Designing an antibody against a Mannheimia LprI-like protein

The target, a lysozyme inhibitor LprI-like N-terminal domain-containing protein from Mannheimia: MKKYALLIMLPAMATAEVNYSSTFIKCRSNESNNVDLANCISEETNRQEKRLNKVYNQYLKTLSPNHSKAFKEAQRAWIKYKDLSVKAAAMEYEGGSLAGISSSYKYMDMTIEKADEIEKLLKEANSR

The starting antibody Fv: VH: EVQLLESGGGLVQPGGSLRLSCAASGFTSDLEGMNWVRQAPGKGLEWVSSIRVGIGFTYYADSVKGRFTISRDNSKNTLYLQMNSLRAEDTAVYYCAGSESLFNFDVWGQGTTVTVSS VL: DIQMTQSPSSLSASVGDRVTITCRSSQRIDDDLNWYQQKPGKAPKLLIFVADILQSGVPSRFRGSGSETDFTLTISGLQPEDSATYYCQQYESLPLTFGGGTKVEIK

Structure prediction before any mutation:
């Protein structure tokens, strides 16, 4: 009765999912070159950075002073991790035209994932 | 604490060029964005340009697009604004501002004055 | 471009007064609004972000409120050091735009 969780998890969780906005999905599906795709990514990044900023600051308001301090420290460490991850993503295609797109996608995806994570924390805090 | 210090302002003729610098100290990874905001004599604030620190995305006000270039030297923690084809209406105090949360101007320098006059 | 209209352009008040400054956007901007204080000859200072969140180190007599198109900065118990020009700024869309400013003077 207690041994099925490992196998079930592996097939269903092979890759992480990124929840792009419908605006981005439409923009990407209509583009025909790397310049247009880069514009789609830049615009989505701006939207998602706004969302991240909002949910982060709203969540901090729900926390005690000590918890808020700890959460801020964790967020600062995540920013450093994001910057290094974006640099590493660019190096996968170093010397090619895809380095800019790869790093831009990584930056956007990490921003969306963090905003989703904090939004979930905020919703949980508000349901109490 | 992050501190910002602008330099490179001065008197320049219309059509001329000037490069502003903003030296950052005490910050390293606390800022996600760096910005230029200007204020003409006796006027309000006007956003000029922004750069994202980690990815290097750049954004410009329409009034300066194609004439001004924002850039950052990661090794020196220094922000630049290259200003070309200067006009009288570019006369202002230029502030360097840092963003901890990308759309706020959390930290400001003291400003550097640019005067465009014949 | 989103235009930000501040009212009044200037006001005079006494120490201890409650002062209200309004900012109206030409389009809906959710709560993507900041407030800044600028004293003569000085750089601006961030007071409030996300319409109603106080920046660290800002006195609790400052309060932001509003959403969508109508926003308010309130100073409860005005102090001599609050004499300054106040600016709102939207970040819903580029270009980032500021209000025209409200000059607050102490009688």
């Amino acid at each position: 009765m207690k041994k099925y969780a490992l196998l079930i998890m592996l097939p269903a969780m092979a890759t992480a999912e990124v929840n792009y906005s419908s605006t981005f999905i439409k923009c990407r599906s209509n583009e025909s070159n790397n310049v247009d795709l880069a514009n789609c990514i830049s615009e989505e990044t701006n939207r998602q950075e706004k969302r991240l900023n909002k949910v982060y600051n709203q969540y901090l308001k729900t926390l005690s002073p000590n918890h808020s301090k700890a959460f801020k420290e964790a967020q600062r460490a995540w920013i450093k991790y994001k910057d290094l991850s974006v640099k590493a993503a660019a190096m996968e295609y170093e010397g090619g035209s895809l380095a800019g797109i790869s790093s831009s996608y990584k930056y956007m995806d990490m921003t969306i994932e963090k905003a989703d994570e904090i939004e979930k924390l905020l919703k949980e805090a508000n349901s109490r | 604490e992050v501190q910002l210090l602008e330099s490179g302002g001065g008197l320049v003729q219309p059509g001329g060029s000037l490069r502003l610098s903003c030296a950052a100290s005490g910050f390293t990874s606390d800022l996600e964005g760096m910005n230029w905001v200007r204020q003409a004599p006796g006027k309000g604030l006007e956003w000029v340009s922004s750069i994202r620190v980690g990815i290097g995305f750049t954004y410009y006000a329409d009034s300066v697009k194609g004439r001004f270039t924002i850039s950052r030297d990661n090794s020196k923690n220094t922000l630049y604004l290259q200003m070309n084809s200067l006009r009288a209406e570019d006369t202002a105090v230029y502030y360097c501002a840092g963003s901890e949360s990308l759309f706020n101007f959390d930290v400001w320098g003291q400003g550097t004055t640019v005067t465009v006059s014949s | 471009d989103i235009q930000m209209t501040q009212s009044p352009s200037s006001l005079s008040a006494s120490v201890g007064d409650r002062v209200t400054i309004t900012c109206r956007s030409s389009q809906r901007i959710d709560d993507d609004l900041n407030w800044y204080q600028q004293k003569p000859g000085k750089a601006p200072k961030l007071l409030i972000f996300v319409a109603d969140i106080l920046q660290s180190g800002v006195p609790s007599r400052f309060r932001g409120s509003g959403s969508e198109t109508d926003f308010t900065l309130t100073i409860s118990g005005l102090q001599p050091e609050d004499s300054a020009t106040y600016y709102c700024q939207q970040y819903e869309s580029l270009p980032l735009t500021f209000g025209g400013g409200t000059k607050v003077e102490i009688k």

The site is helical. The heavy chain meets target N46, E49, I79, K82 and Y107, among others, while acidic light-chain residues face target K50, K54 and K61. Numbering is sequential along each chain, and binder residues are marked heavy or light. All structures and binding effects here are computed, not measured. Each trial alters the template, the best design so far.

1. Heavy F103, in CDR-H3, rests against target E49 and K50. True or false: with F to R at position 103, predicted binding weakens. True, and severely. No reliable bound structure emerges, perhaps because arginine brings a positive charge beside target K50.

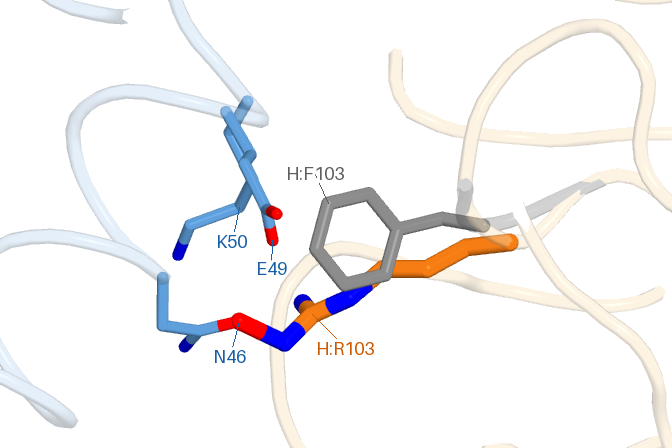
Heavy F to R at position 103 near target E49 and K50, with the old side chain gray, the new one orange and target residues blue. The close-ups each come from a single predicted structure, whose polar contacts are dashed; the text goes by what most predictions agree on, which may be fewer bonds.

2. Would you keep or drop F to H at heavy position 103, beside the same two residues? Either way; predicted binding hardly shifts, and the template stays. Histidine preserves both contacts, so another flat, mostly uncharged ring seems to serve.

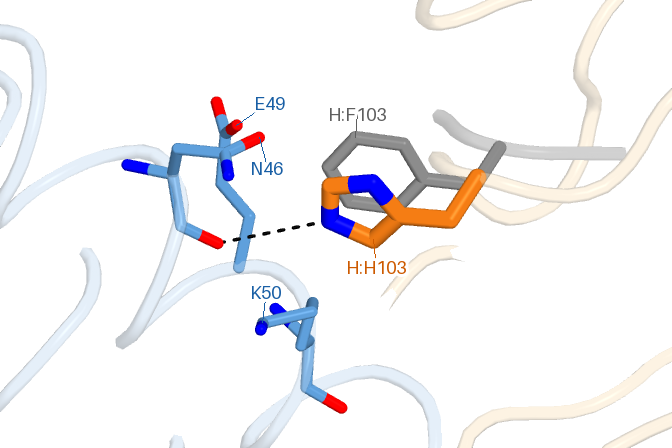
Heavy F to H at position 103, with target N46, E49 and K50.

3. Heavy E32, in CDR-H1, touches target I79 and forms a salt bridge with target K82. What happens to affinity with E to R at position 32? Predicted affinity rises, giving a new template. Arginine still touches target I79 and pairs with target D83, while heavy Y59 gains contacts with target S42 and N46. These gains apparently outweigh the like charge of target K82.

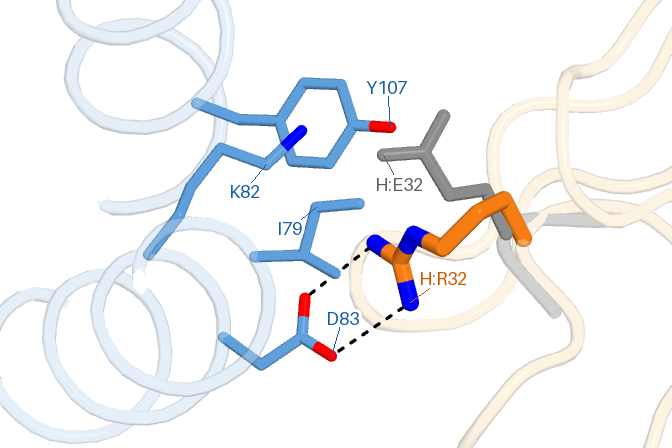
Heavy E to R at position 32, with target I79, K82 and D83.

4. Heavy R32 touches target I79 and D83, heavy L102 touches target E49, and heavy G33 and D106 make no lasting contact. What's the likely effect of heavy R to Y at position 32, G to A at 33, L to M at 102 and D to H at 106 together? Likely a loss in binding, so the template stays. The tyrosine hydrogen-bonds to target E49 and the methionine adds target K50 and N53, but the bridge to target D83 and several CDR-H2 contacts disappear. No single mutation can be blamed.

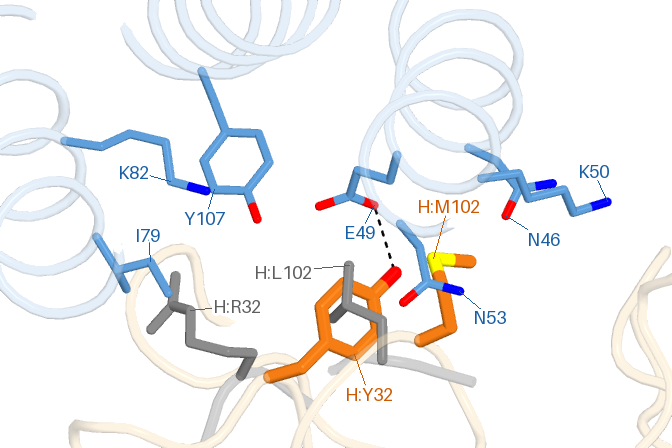
Heavy R to Y at position 32 and L to M at 102, with target E49, K50, N53 and I79.

5. Heavy N104 has no stable contact with the target. Imagine a version differing only by N to H at position 104: how would its affinity compare? Predicted affinity is comparable, and the template stands. Histidine grazes target N53 and N57, and heavy S101 hydrogen-bonds to target N53, apparently too little to matter.

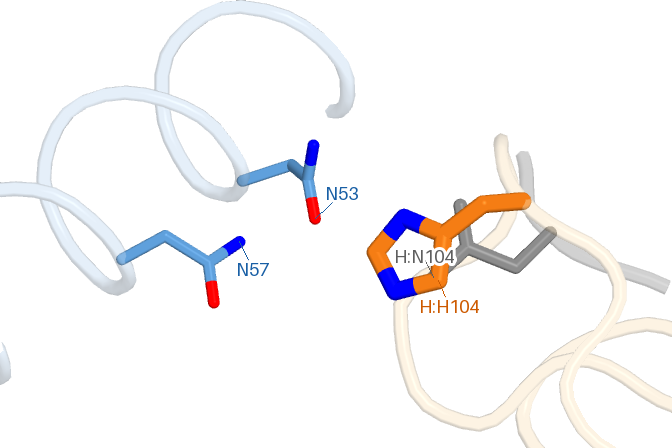
Heavy N to H at position 104, with target N53 and N57.

6. Heavy F103 still lies against target E49 and K50. Does F to A at position 103 weaken the interaction? Yes, in the prediction, so phenylalanine stays. Alanine holds neither contact, and probably leaves a gap that nothing in this template makes up for.

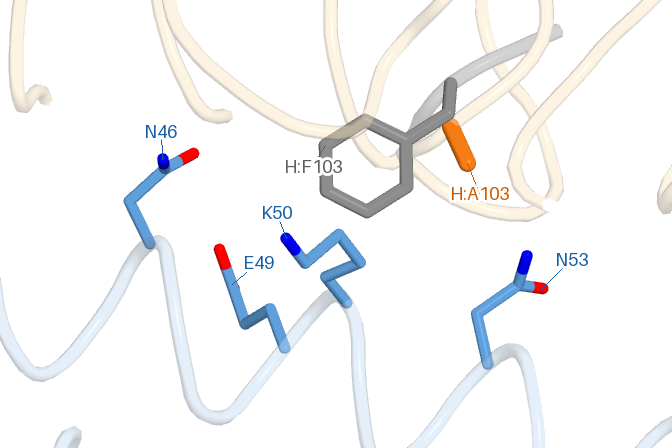
Heavy F to A at position 103, with target E49, K50 and N53.

7. Heavy V53 brushes target D83 and Y107, light D30 and D32 pair with target K54, and light E92 pairs with target K50. True or false: heavy V to N at position 53, with light D to T at 30, D to F at 32 and E to R at 92, lowers predicted binding. True, by a wide margin, and the variant is dropped. The complex cannot be modelled reliably. Removing three acids that face lysines is a plausible cause, though no mutation is tested alone.

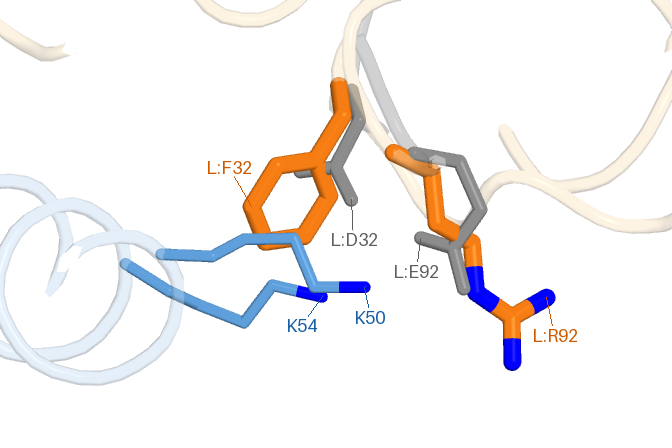
Light D to F at position 32 and E to R at 92, laid onto the earlier design's pose, with target K50 and K54.

8. Heavy R52, in CDR-H2, hydrogen-bonds to target N46 and forms a salt bridge with target E49. Would you keep or drop R to G at position 52? Drop it; predicted binding suffers badly. No dependable binding arrangement remains, suggesting that the arginine's reach and charge anchor this loop.

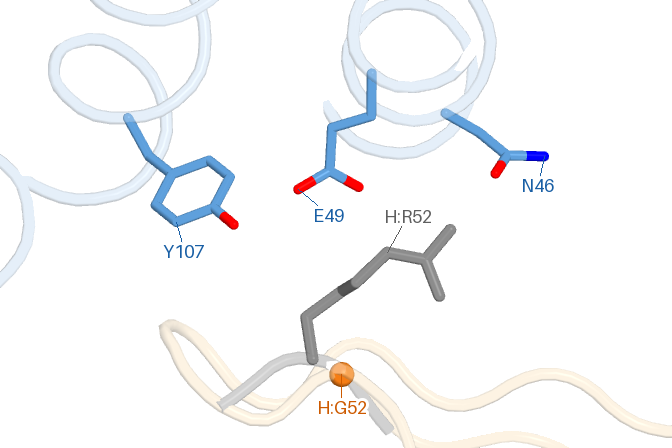
Heavy R to G at position 52, with target N46, E49 and Y107.

9. Heavy F103 contacts target E49 and K50, light Y91 skims target K50 and N53, and heavy N104 and light L96 have no steady partner. What happens to affinity with heavy F to A at position 103 and N to H at 104, plus light Y to V at 91 and L to E at 96? Predicted affinity rises, and all four enter the template. Light E96 takes over the salt bridge to target K50 from light E92, heavy A103 meets target N53, and light V50 meets target K54. Neither heavy mutation helps alone, so context matters: perhaps removing two rings lets the glutamate reach the lysine.

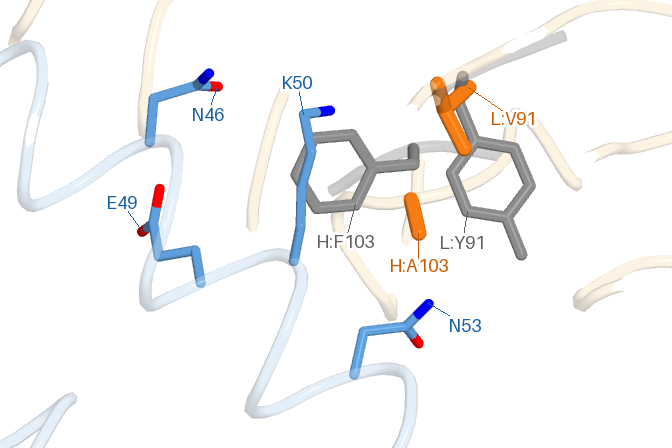
Heavy F to A at position 103 and light Y to V at 91, with target E49, K50 and N53.

10. Heavy Y59 lies against target S42 and N46 and hydrogen-bonds to the former's backbone. What's the likely effect of Y to S at position 59? Likely a large loss in binding, so tyrosine stays. Serine keeps a hydroxyl but seems too short to deliver it. Its contacts vanish, and CDR-H3 exchanges contacts at target E49 and N53 for target L52 and Y56.

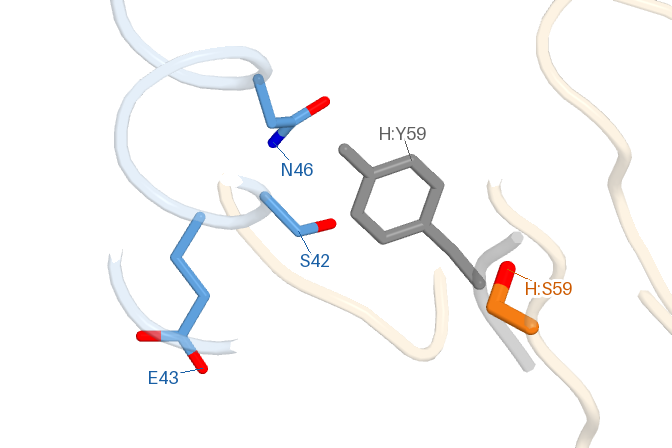
Heavy Y to S at position 59, with target S42, E43 and N46.

11. Heavy G54 only grazes target D83 and Y107. Imagine a version differing only by G to I at position 54: how would its affinity compare? Predicted affinity is higher, and this becomes the template. Isoleucine settles against target D83, probably filling space that glycine leaves empty. The gain comes despite lost contacts, including the bridge from heavy R32 to target D83.

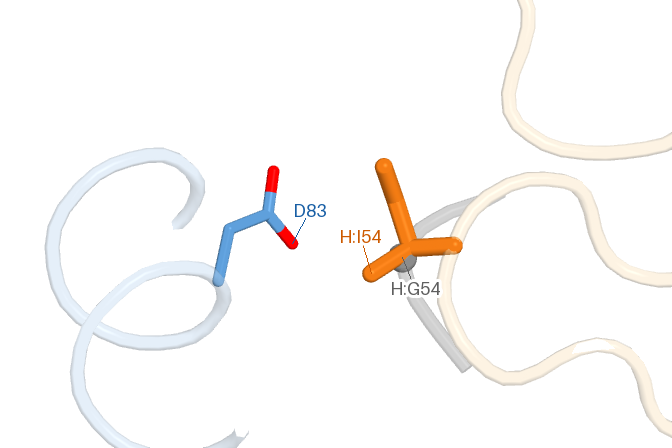
Heavy G to I at position 54, with target D83.

12. Heavy H104 makes only slight contact with target N53. Does H to S at position 104 weaken the interaction? Yes, sharply in the prediction, so histidine stays. Serine has no lasting contact, and heavy A103 and light V91 both lose target K50. The histidine's own contact hardly explains this; it may support the neighboring loops, a role that could depend on the other mutations of trial 9.

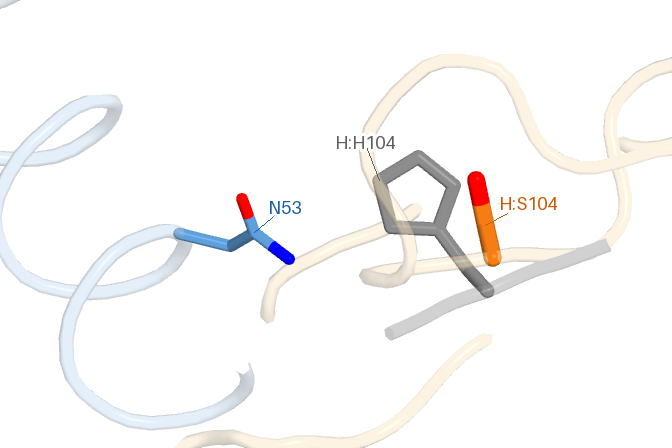
Heavy H to S at position 104, with target N53.

13. Light E96, in CDR-L3, forms a salt bridge with target K50. True or false: E to T at position 96 reduces predicted binding. True, greatly, and glutamate is retained. Short, neutral threonine loses the bridge, and light V91 also parts from the lysine. This charge pair appears central to the template.

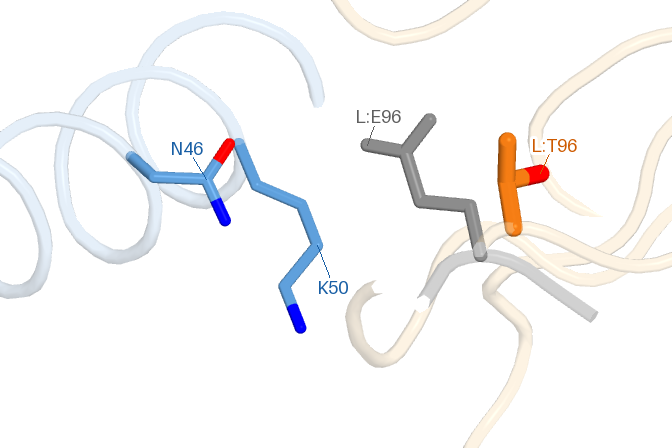
Light E to T at position 96, with target N46 and K50.

14. Light D31, initially paired with target K54, now just brushes it and target Q58. Would you keep or drop D to G at position 31? Keep it; predicted binding improves, giving a new template. Glycine makes no steady contact, but light D30 gains a backbone hydrogen bond with target K54. Added flexibility may let CDR-L1 settle around the lysine.

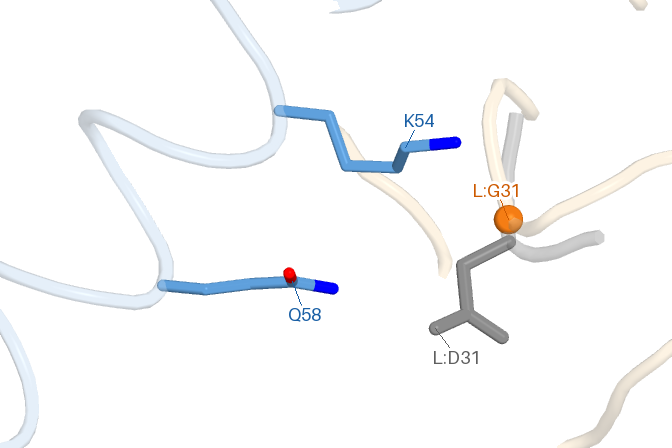
Light D to G at position 31, with target K54 and Q58.

15. Heavy E100 forms a salt bridge with target R76. What happens to affinity with E to D at position 100? Predicted affinity falls, and the template stands. Aspartate has the same charge but is one carbon shorter, and seemingly cannot reach. Heavy R32 regains target D83 and light V91 gains a backbone hydrogen bond with target K50, without making up the loss.

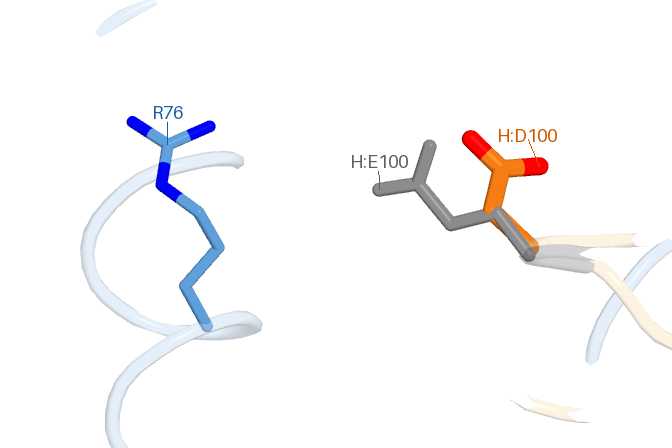
Heavy E to D at position 100, with target R76.

16. Light I53, in CDR-L2, rests on target N57 and K61. What's the likely effect of I to V at position 53? Likely no real change in binding, so isoleucine stays. Valine only skims target N57, suggesting that close packing here contributes little.

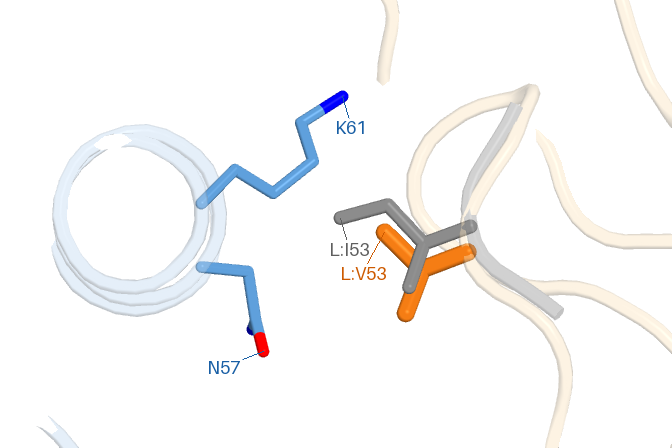
Light I to V at position 53, with target N57 and K61.

The best design is the template from trial 14. It carries heavy R32, I54, A103 and H104 with light G31, V91 and E96, has a confidently modelled interface, and is predicted to bind far better than the start.

Its sequence: VH: EVQLLESGGGLVQPGGSLRLSCAASGFTSDLRGMNWVRQAPGKGLEWVSSIRVIIGFTYYADSVKGRFTISRDNSKNTLYLQMNSLRAEDTAVYYCAGSESLAHFDVWGQGTTVTVSS VL: DIQMTQSPSSLSASVGDRVTITCRSSQRIDGDLNWYQQKPGKAPKLLIFVADILQSGVPSRFRGSGSETDFTLTISGLQPEDSATYYCQQVESLPETFGGGTKVEIK

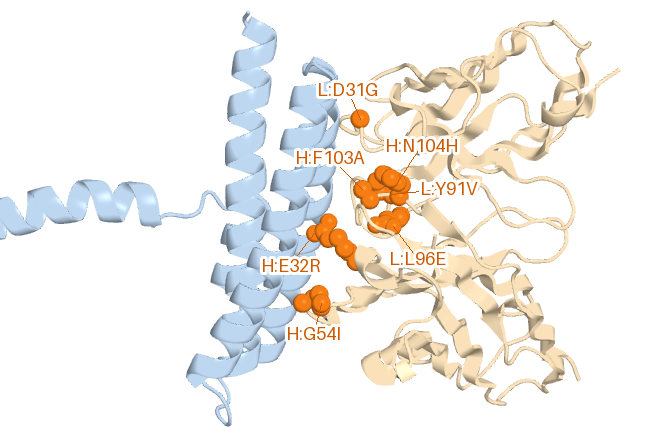
The whole final complex, with the target pale blue, the binder pale orange and side chains that differ from the start as orange spheres.

What does this target want? The predictions favor acids facing its basic residues: light E96 for target K50, heavy E100 with its full length for target R76, and probably light D30 and D32 for target K54. They favor heavy R52 at target N46 and E49, and the long aromatic heavy Y59 at target S42 and N46. Near target I79 and D83, they prefer arginine to glutamate at heavy 32 and isoleucine to glycine at heavy 54. Flexible glycine suits light 31.

Heavy 103 depends on its neighbors: a ring suits the early templates, while alanine works alongside heavy H104 and light V91 and E96. The predictions argue against arginine at heavy 103, against shortening heavy R52, Y59, E100 or H104, and against removing the acid that pairs with target K50.